Client: The target is a uracil-DNA glycosylase-like domain-containing protein from the Patescibacteria group: MNKLLKLRDKIINEFYVKDWREVWFFPQFKNIKGVEKVKGYLGTDPIVFLSINPSYGSYPSPADIFYYENLQQQGFANAHLTDLFKVKIKNDEVDETLANKSELARAIKLLNEELEIIKPKLVVAVGKRHKKLYESVIGNKYPVYLIPHYSQRYNDNTKQKQFRSALRAVKVKYEKL

The starting antibody Fv, numbered sequentially along each chain, is: VH: QVQLVQSGAEVKKPGSSVKVSCKASGGSLRNLVVSWVRQAPGQGLEWMGWIFLSSGQSNYAQKFQGRVIITADESSNTAYMELNSLKSEDTAVYYCAKLKVERTSDEPGSFAFYIQIWGQGTMVTVSS VL: DIVLTQTPLSLPVSLGDQASISCRSSQSLLYSDGNSYLHWYLQKPGQSPKLLIYKASNRASGVPDRFSGSGSGTDFTLKISRVEAEDLGVYFCSQGSLDGPITFGAGTKLELK

This is the structural model for those sequences.
Amino acid sequence: MNKLLKLRDKIINEFYVKDWREVWFFPQFKNIKGVEKVKGYLGTDPIVFLSINPSYGSYPSPADIFYYENLQQQGFANAHLTDLFKVKIKNDEVDETLANKSELARAIKLLNEELEIIKPKLVVAVGKRHKKLYESVIGNKYPVYLIPHYSQRYNDNTKQKQFRSALRAVKVKYEKL
Amino acid sequence: QVQLVQSGAEVKKPGSSVKVSCKASGGSLRNLVVSWVRQAPGQGLEWMGWIFLSSGQSNYAQKFQGRVIITADESSNTAYMELNSLKSEDTAVYYCAKLKVERTSDEPGSFAFYIQIWGQGTMVTVSS
Amino acid sequence: DIVLTQTPLSLPVSLGDQASISCRSSQSLLYSDGNSYLHWYLQKPGQSPKLLIYKASNRASGVPDRFSGSGSGTDFTLKISRVEAEDLGVYFCSQGSLDGPITFGAGTKLELK
């Protein structure tokens, strides 16, 4: 907990001073009805849910709420939730950010510091598009399991079931570790 | 929508230098990548180099290595192209352009570019 | 460097004609994502170039459907189903990657007979 808070303050002070309270810090999580137990960045269980960047739009979105509800229901309320980039990035600018070598290297360094604090048994990579990136960044140090991104699953009953099934598979795998 | 506005036309003598500015406005300017491309009168397009405004990460065409300096001022959203030791063959319209970056596979570092938006061009004339 | 060879260099047409322009790459532009990263630009007289087609076949925003791109790997074609006066100018194919130079074809001038 204290090490995570110190790392958060380092990120805010050195790299990301704006909008940090809106994306992955718990003041807004605590006020989201129905998902109050989800710890987000402050989760300390040795399982990490990792995506590329926070949503650009308003937080929380319906997709975020769907995601947190399913995490809570599957027993992942105290899982550590994080992103490779700690700032909001428009969807059509993600590739420019990934191609910016200095920004990517800084993000990887911060993520590695974060994972050394959590010491995860499993990193759950959220989204298919970045599989090999996640594997190259962290796959030599931690087991990586890929699931579909929740943002394309929340608004369709069949796709919602696919996402929930992926989370149940994560739970089975995590319990064997 | 991003717009690119370049500095005005210039007339230069051989052996001198020119510095063309390119100011970006509108849209989202985070991780903007600006390329410089020139076109001599009646000729095709020739890539000179690109720069990430936020980090200064850049790449130059081999032909211009040592003569061109591409820089950026992130606080003003402005890229610059300076071409040194001008010759008459450097007479051209110089374009700045916004690159779109696309990942070409899930392999790390696999990216391709295309020019999404062009500036209006800056005529540079080199004559004695 | 990847060389792009355009044919023809000059294409005289009448308004209403179908036009076809070829671009051949010295190396495959097909990536493992299944896309070919070959792009087309139009430069109208006195204007800056403008994006027409990206990734071989995708029309840029605002480009009429009479423009179509096709091809994969090394051989690419731009077609105009019915040439209009506003289509006249020079067409360039292009490619570029993070690790290599951006290169252009020599251009194809679409002009009235």

Consultant: All structures and binding effects here are model predictions, and experiments might show something different.

Client: The first round changes heavy Glu102 to Val and Arg103 to Tyr, in CDR-H3. Glu102 grazes the target's Asp95, while Arg103 hydrogen-bonds to its Asp95 and His130 and lies against its Arg129. Does the pair reduce binding?

Consultant: No, it increases predicted binding, and both mutations carry forward. Tyr103 rests against the target's Arg129 and His130, with backbone hydrogen bonds to Asp95 and Arg129. Val102 remains peripheral. Removing a positive charge beside Arg129 plausibly helps, though neither mutation can be credited alone.

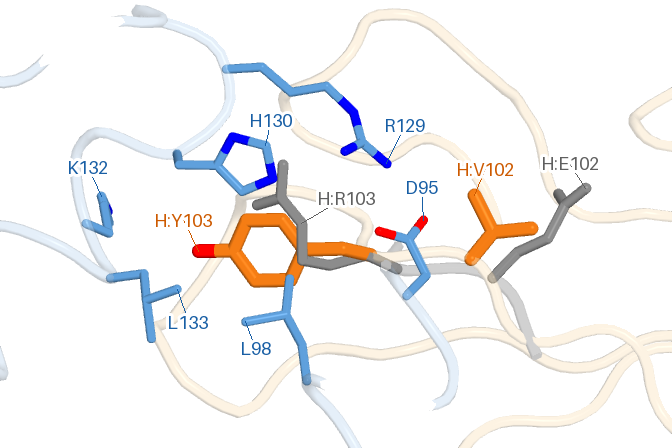
Heavy Arg103 to Tyr and Glu102 to Val near the target's Asp95, Arg129 and His130, with old side chains gray, new ones orange and target residues blue. Only one of the repeated predictions is pictured each time, with dashes for its possible hydrogen bonds; the text follows the consensus of the predictions, so the two can differ.

Client: Heavy Val101 sits against the target's Asp95 and Glu96, and Tyr103 against its Arg129 and His130. Does changing Val101 to Lys and Tyr103 to Leu weaken the interaction?

Consultant: Yes, the predicted interaction is far weaker, so the running best stands. No reliable binding arrangement emerges, leaving no contacts to interpret. Lysine might seem suited to those acidic neighbours, but its length or the loss of the aromatic ring could outweigh any attraction.

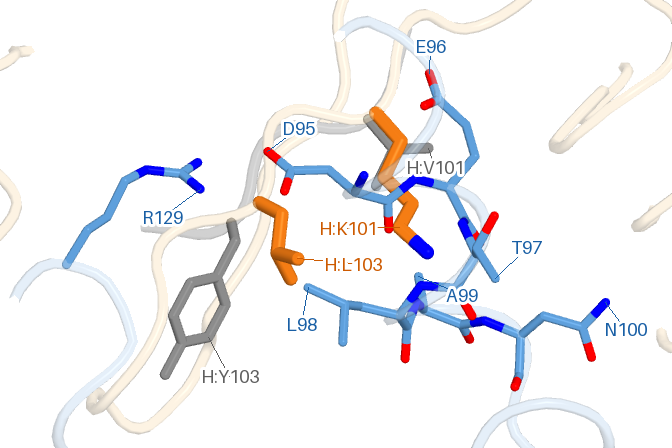
Heavy Val101 to Lys and Tyr103 to Leu, laid onto the earlier pose near the target's Asp95, Glu96 and Arg129.

Client: Heavy Ser105 hydrogen-bonds to the backbone of the target's Arg129. If we change Ser105 to Asp, do we lose affinity?

Consultant: No, we gain predicted affinity, and Asp105 joins the running best. It nestles against the target's His130 and Lys132 and hydrogen-bonds to the backbone of Lys131 and Lys132. A carboxylate probably suits this spot because it can accept bonds from backbone amides amid positively charged residues.

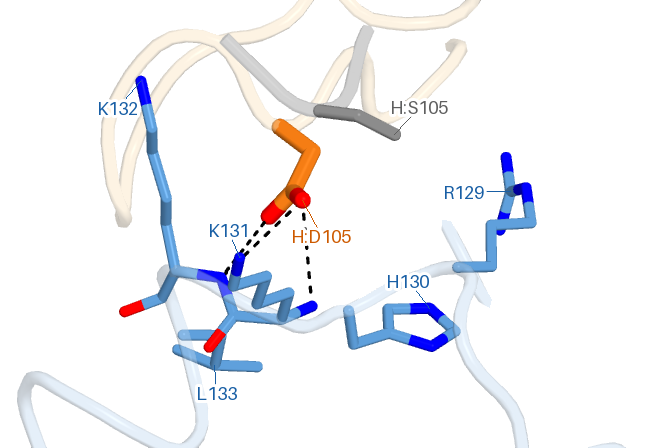
Heavy Ser105 to Asp beside the target's His130, Lys131 and Lys132.

Client: Heavy Asn31, in CDR-H1, hydrogen-bonds to the target's Thr97, Asn100 and Glu103, and heavy Val101 touches its Asp95 and Glu96. Is changing Asn31 to Tyr with Val101 to His expected to enhance or reduce affinity?

Consultant: It is expected to reduce it, and neither is kept. Tyr31 reaches the target's Arg21 but gives up the asparagine's hydrogen bonds. His101 keeps the backbone bond to Glu96 and trades Asp95 for Ala99. Either larger ring may fit poorly against this helix.

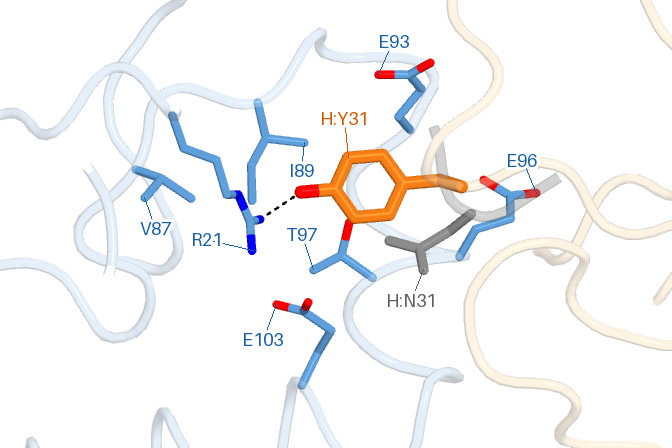
Heavy Asn31 to Tyr among the target's Arg21, Glu93, Thr97 and Glu103.

Client: Heavy Arg30 contacts the target's Glu93 and forms a salt bridge with its Glu103. Heavy Pro108 leans on its Lys132 and Ser136. Does changing Arg30 to Leu and Pro108 to Ala reduce binding?

Consultant: No, predicted binding holds about level, and the running best is unchanged. Leu30 keeps the Glu93 contacts without the salt bridge, while Ala108 touches the target's Leu133 instead. That salt bridge seems dispensable here, unless the mutations offset each other.

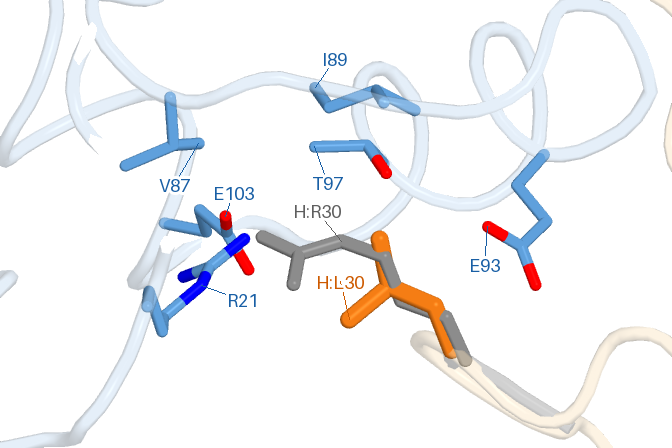
Heavy Arg30 to Leu near the target's Glu93 and Glu103.

Client: Now take heavy Asn31 to Ser with Ala112 to Ile. Asn31 bonds to the target's Thr97, Asn100 and Glu103, while Ala112 has no lasting target contact. Does this weaken the interaction?

Consultant: No, the modelled interaction tightens, and both carry forward. Ser31 keeps the Thr97 hydrogen bond and fits against the target's Glu93 and Glu96, while heavy Arg30 loses its salt bridge. Ile112 still makes no steady contact. Serine may fit more comfortably, or isoleucine may support CDR-H3 indirectly; this round cannot separate them.

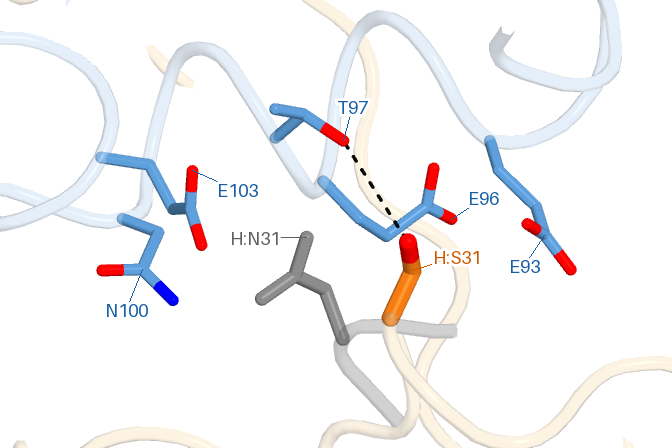
Heavy Asn31 to Ser near the target's Glu93, Glu96 and Thr97.

Client: With heavy Ser31 bonded to the target's Thr97 beside Glu93 and Glu96, do we lose affinity by changing Ser31 to Leu?

Consultant: Yes, predicted affinity falls, so serine stays. Leu31 touches the target's Glu93 and Thr97, but the hydrogen bond and the Glu96 contact disappear. Together with the tyrosine result, this suggests the site prefers a small polar side chain that can bond to Thr97.

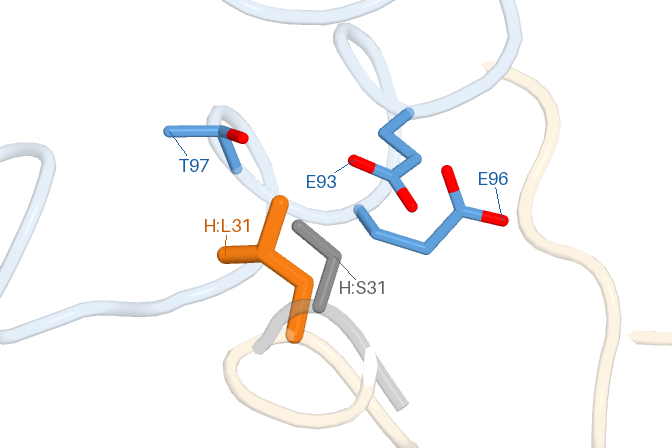
Heavy Ser31 to Leu beside the target's Glu93, Glu96 and Thr97.

Client: Heavy Tyr103 now lies against the target's Asp95, Leu98 and His130, and heavy Phe111 covers its Leu98 and Ala99. Should changing Tyr103 to Gly with Phe111 to His enhance or reduce affinity?

Consultant: A large reduction is expected, and the pair is dropped. The antibody has no dependable predicted placement. Glycine removes a ring and loosens the loop, while histidine brings polarity to a hydrophobic patch. Either could undermine the packing around the target's Leu98.

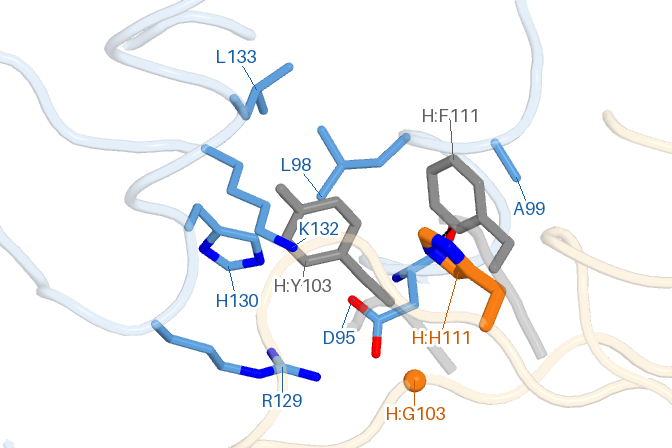
Heavy Tyr103 to Gly and Phe111 to His around the target's Leu98, Ala99 and His130.

Client: Heavy Pro108 rests on the target's Lys132 and Ser136. Does changing Pro108 to Tyr reduce binding?

Consultant: Yes, it reduces predicted binding, so proline stays. Tyr108 finds no stable contact, heavy Asp106 loses its backbone bond to the target's Lys132, and heavy Tyr103 leaves Leu98. Since alanine was tolerated in an earlier pair, bulk seems a likelier problem than losing proline's rigidity.

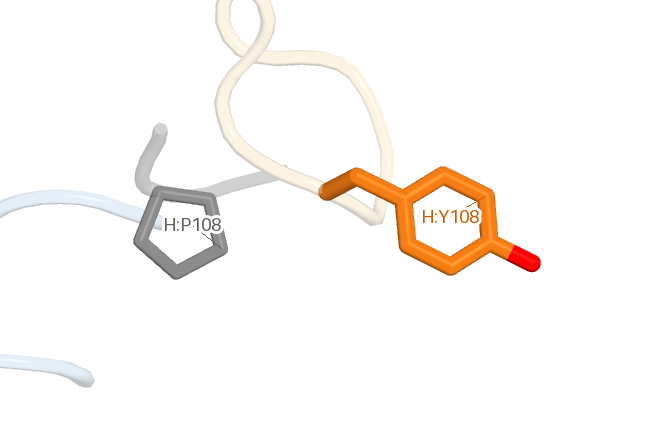
Heavy Pro108 to Tyr, with the old binder laid onto the new pose and no target residue close enough to draw.

Client: Heavy Asp105 contacts the target from Arg129 through Lys132, bonding to the backbone of Lys131 and Lys132. Does changing Asp105 to Leu weaken the interaction?

Consultant: Yes, the modelled interaction weakens sharply, and we keep aspartate. The antibody shifts, and Leu105 has only a bond from its own backbone to the target's Lys132. Heavy Asp106 and Pro108 lose their Lys132 contacts too, suggesting that the carboxylate anchors this part of the loop.

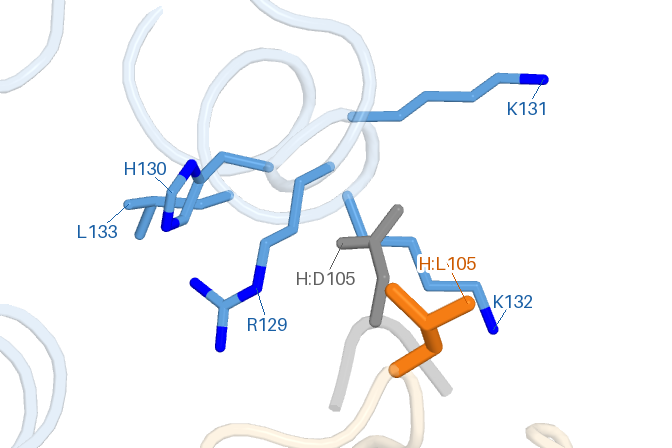
Heavy Asp105 to Leu beside the target's Arg129 through Leu133.

Client: Heavy Ser31 bonds to the target's Thr97, and heavy Asp105 to its Lys131 and Lys132 backbone. If we revert Ser31 to Asn and Asp105 to Ser, do we lose affinity?

Consultant: Yes, predicted affinity falls steeply, and the running best stands. Asn31 regains its bonds to the target's Asn100 and Glu103, and heavy Arg30 recovers its salt bridge, but Ser105 merely brushes Arg129 and Lys132. Losing the aspartate anchor probably matters, given its earlier gain alone, though Asn31 may contribute.

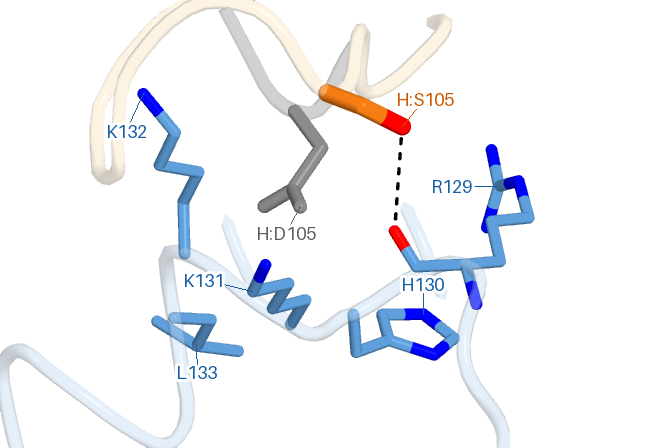
Heavy Asp105 to Ser near the target's Arg129, Lys131 and Lys132.

Client: Heavy Ser54, in CDR-H2, hydrogen-bonds to the target's Asn100. Is Ser54 to Asp expected to be affinity-enhancing or affinity-reducing?

Consultant: It is expected to be strongly reducing, so serine remains. No convincing complex is predicted, which leaves the reason tentative. Aspartate removes the hydroxyl donor and would put negative charge near the target's Glu103.

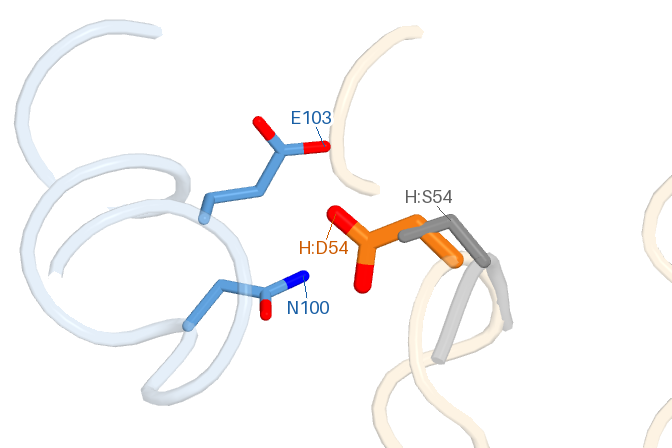
Heavy Ser54 to Asp, laid onto the earlier pose near the target's Asn100 and Glu103.

Client: In the running best, heavy Arg30 lies against the target's Arg21, despite their like charges. Does changing Arg30 to Thr reduce binding?

Consultant: Yes, predicted binding drops greatly, and arginine stays. The antibody moves, Thr30 meets the target's Tyr56, and heavy Ser31 loses contact with Glu93. Leucine was tolerated in an earlier pair, so a longer side chain may matter more than charge, although the contacts don't settle it.

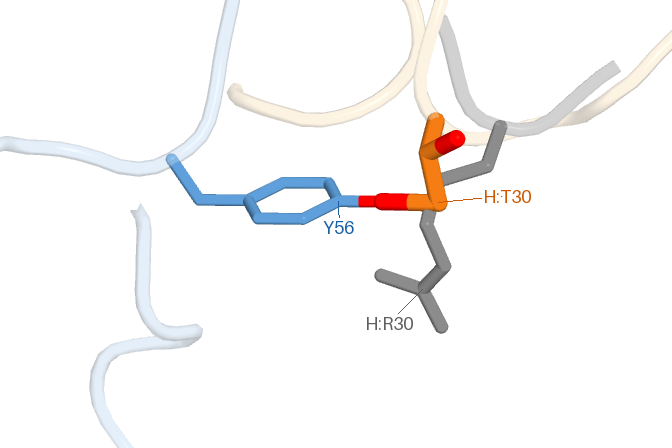
Heavy Arg30 to Thr near the target's Tyr56, with the old binder laid onto the new pose.

Client: Heavy Tyr103 touches the target's Asp95, Leu98 and His130, with backbone bonds to Asp95 and Arg129. Does Tyr103 to Met weaken the interaction?

Consultant: Yes, the predicted interaction is much weaker, so tyrosine stays. Met103 preserves those backbone bonds but contacts the target's Arg129 in place of Leu98, and heavy Asp105 no longer rests against Lys131. This single mutation suggests that tyrosine's broad, rigid side chain fills the site better than a flexible one.

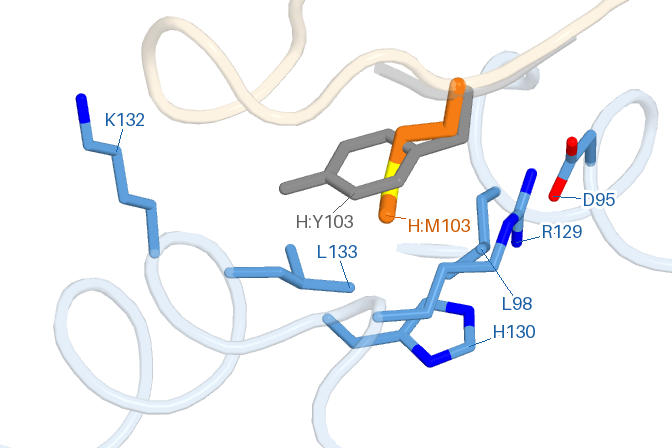
Heavy Tyr103 to Met among the target's Asp95, Leu98, Arg129 and His130.

Client: Heavy Val101 meets the target's Asp95 and Glu96, while Tyr103 spans its Asp95, Leu98 and His130. If we change Val101 to Ile and Tyr103 to Leu, do we lose affinity?

Consultant: Yes, computed affinity falls a long way, and neither is kept. Ile101 retains valine's contacts and adds the target's Ala99. Leu103 holds only Asp95, losing Leu98, His130 and the Arg129 bond. The missing ring is the likelier cause, though isoleucine is not tested alone.

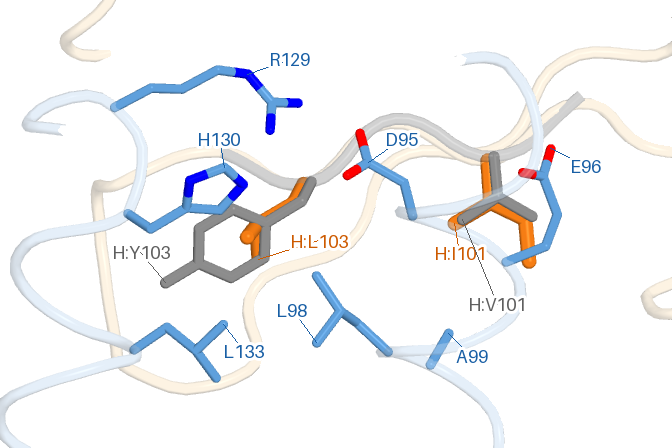
Heavy Val101 to Ile and Tyr103 to Leu near the target's Asp95, Leu98, Ala99 and His130.

Client: Heavy Val102 only skims the target's Asp95, next to Tyr103 on its Leu98 and His130. Would Val102 to Ser with Tyr103 to Met enhance or reduce affinity?

Consultant: We expect a large reduction, leaving the running best in place. Ser102 is just as peripheral, while Met103 lacks the target's Leu98 contact and Arg129 bond. Methionine alone already causes a large predicted loss, and serine does not rescue it.

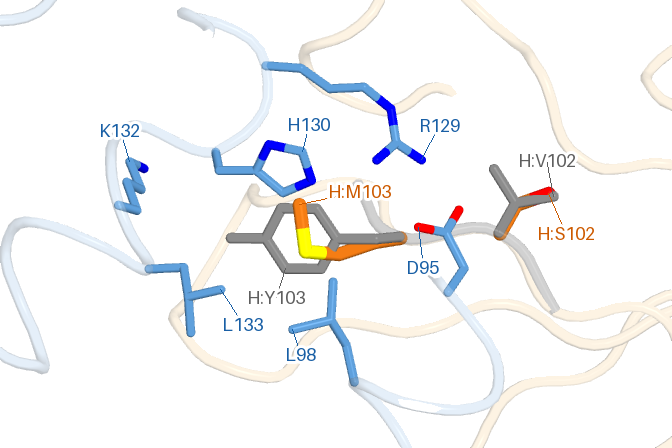
Heavy Val102 to Ser and Tyr103 to Met near the target's Asp95, Leu98 and His130.

Client: Which design is best overall?

Consultant: The one from round six, with heavy Asn31 to Ser, Glu102 to Val, Arg103 to Tyr, Ser105 to Asp and Ala112 to Ile. It is predicted to bind far better than the start, through a confidently modelled interface.

Its sequence is: VH: QVQLVQSGAEVKKPGSSVKVSCKASGGSLRSLVVSWVRQAPGQGLEWMGWIFLSSGQSNYAQKFQGRVIITADESSNTAYMELNSLKSEDTAVYYCAKLKVVYTDDEPGSFIFYIQIWGQGTMVTVSS VL: DIVLTQTPLSLPVSLGDQASISCRSSQSLLYSDGNSYLHWYLQKPGQSPKLLIYKASNRASGVPDRFSGSGSGTDFTLKISRVEAEDLGVYFCSQGSLDGPITFGAGTKLELK

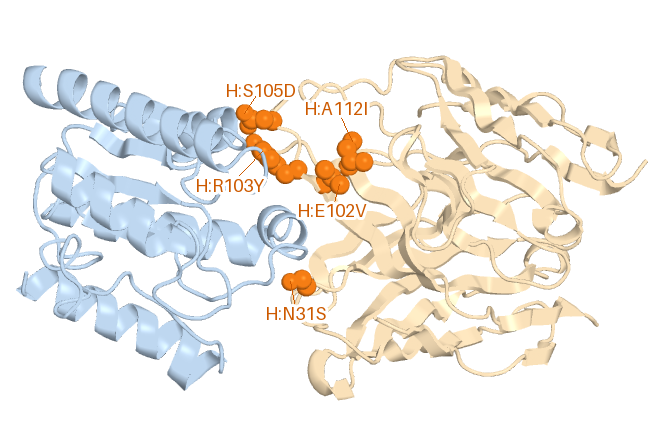
The whole final complex, with the target pale blue, the binder pale orange and side chains that differ from the start as orange spheres.

Client: What does this target want from a binder?

Consultant: The predictions favor a heavy chain that bridges the target's Asp95 to Ala99 helix and its Arg129 to Lys132 stretch, with no steady contact from the light chain. The clearest preferences are tyrosine at heavy 103, against the target's Leu98 and His130, and aspartate at heavy 105, bonding to its Lys131 and Lys132 backbone.

Around these, they favor small polar serines at heavy 31 and 54, bonding to the target's Thr97 and Asn100, a compact residue at heavy 108 and a long one at heavy 30. Heavy Val101 and Phe111 are sensible to retain, though they are only changed in pairs.

On the heavy chain, the predictions argue against methionine, leucine or glycine at 103, losing the carboxylate at 105, bulk at 31 or 108, aspartate at 54 and threonine at 30.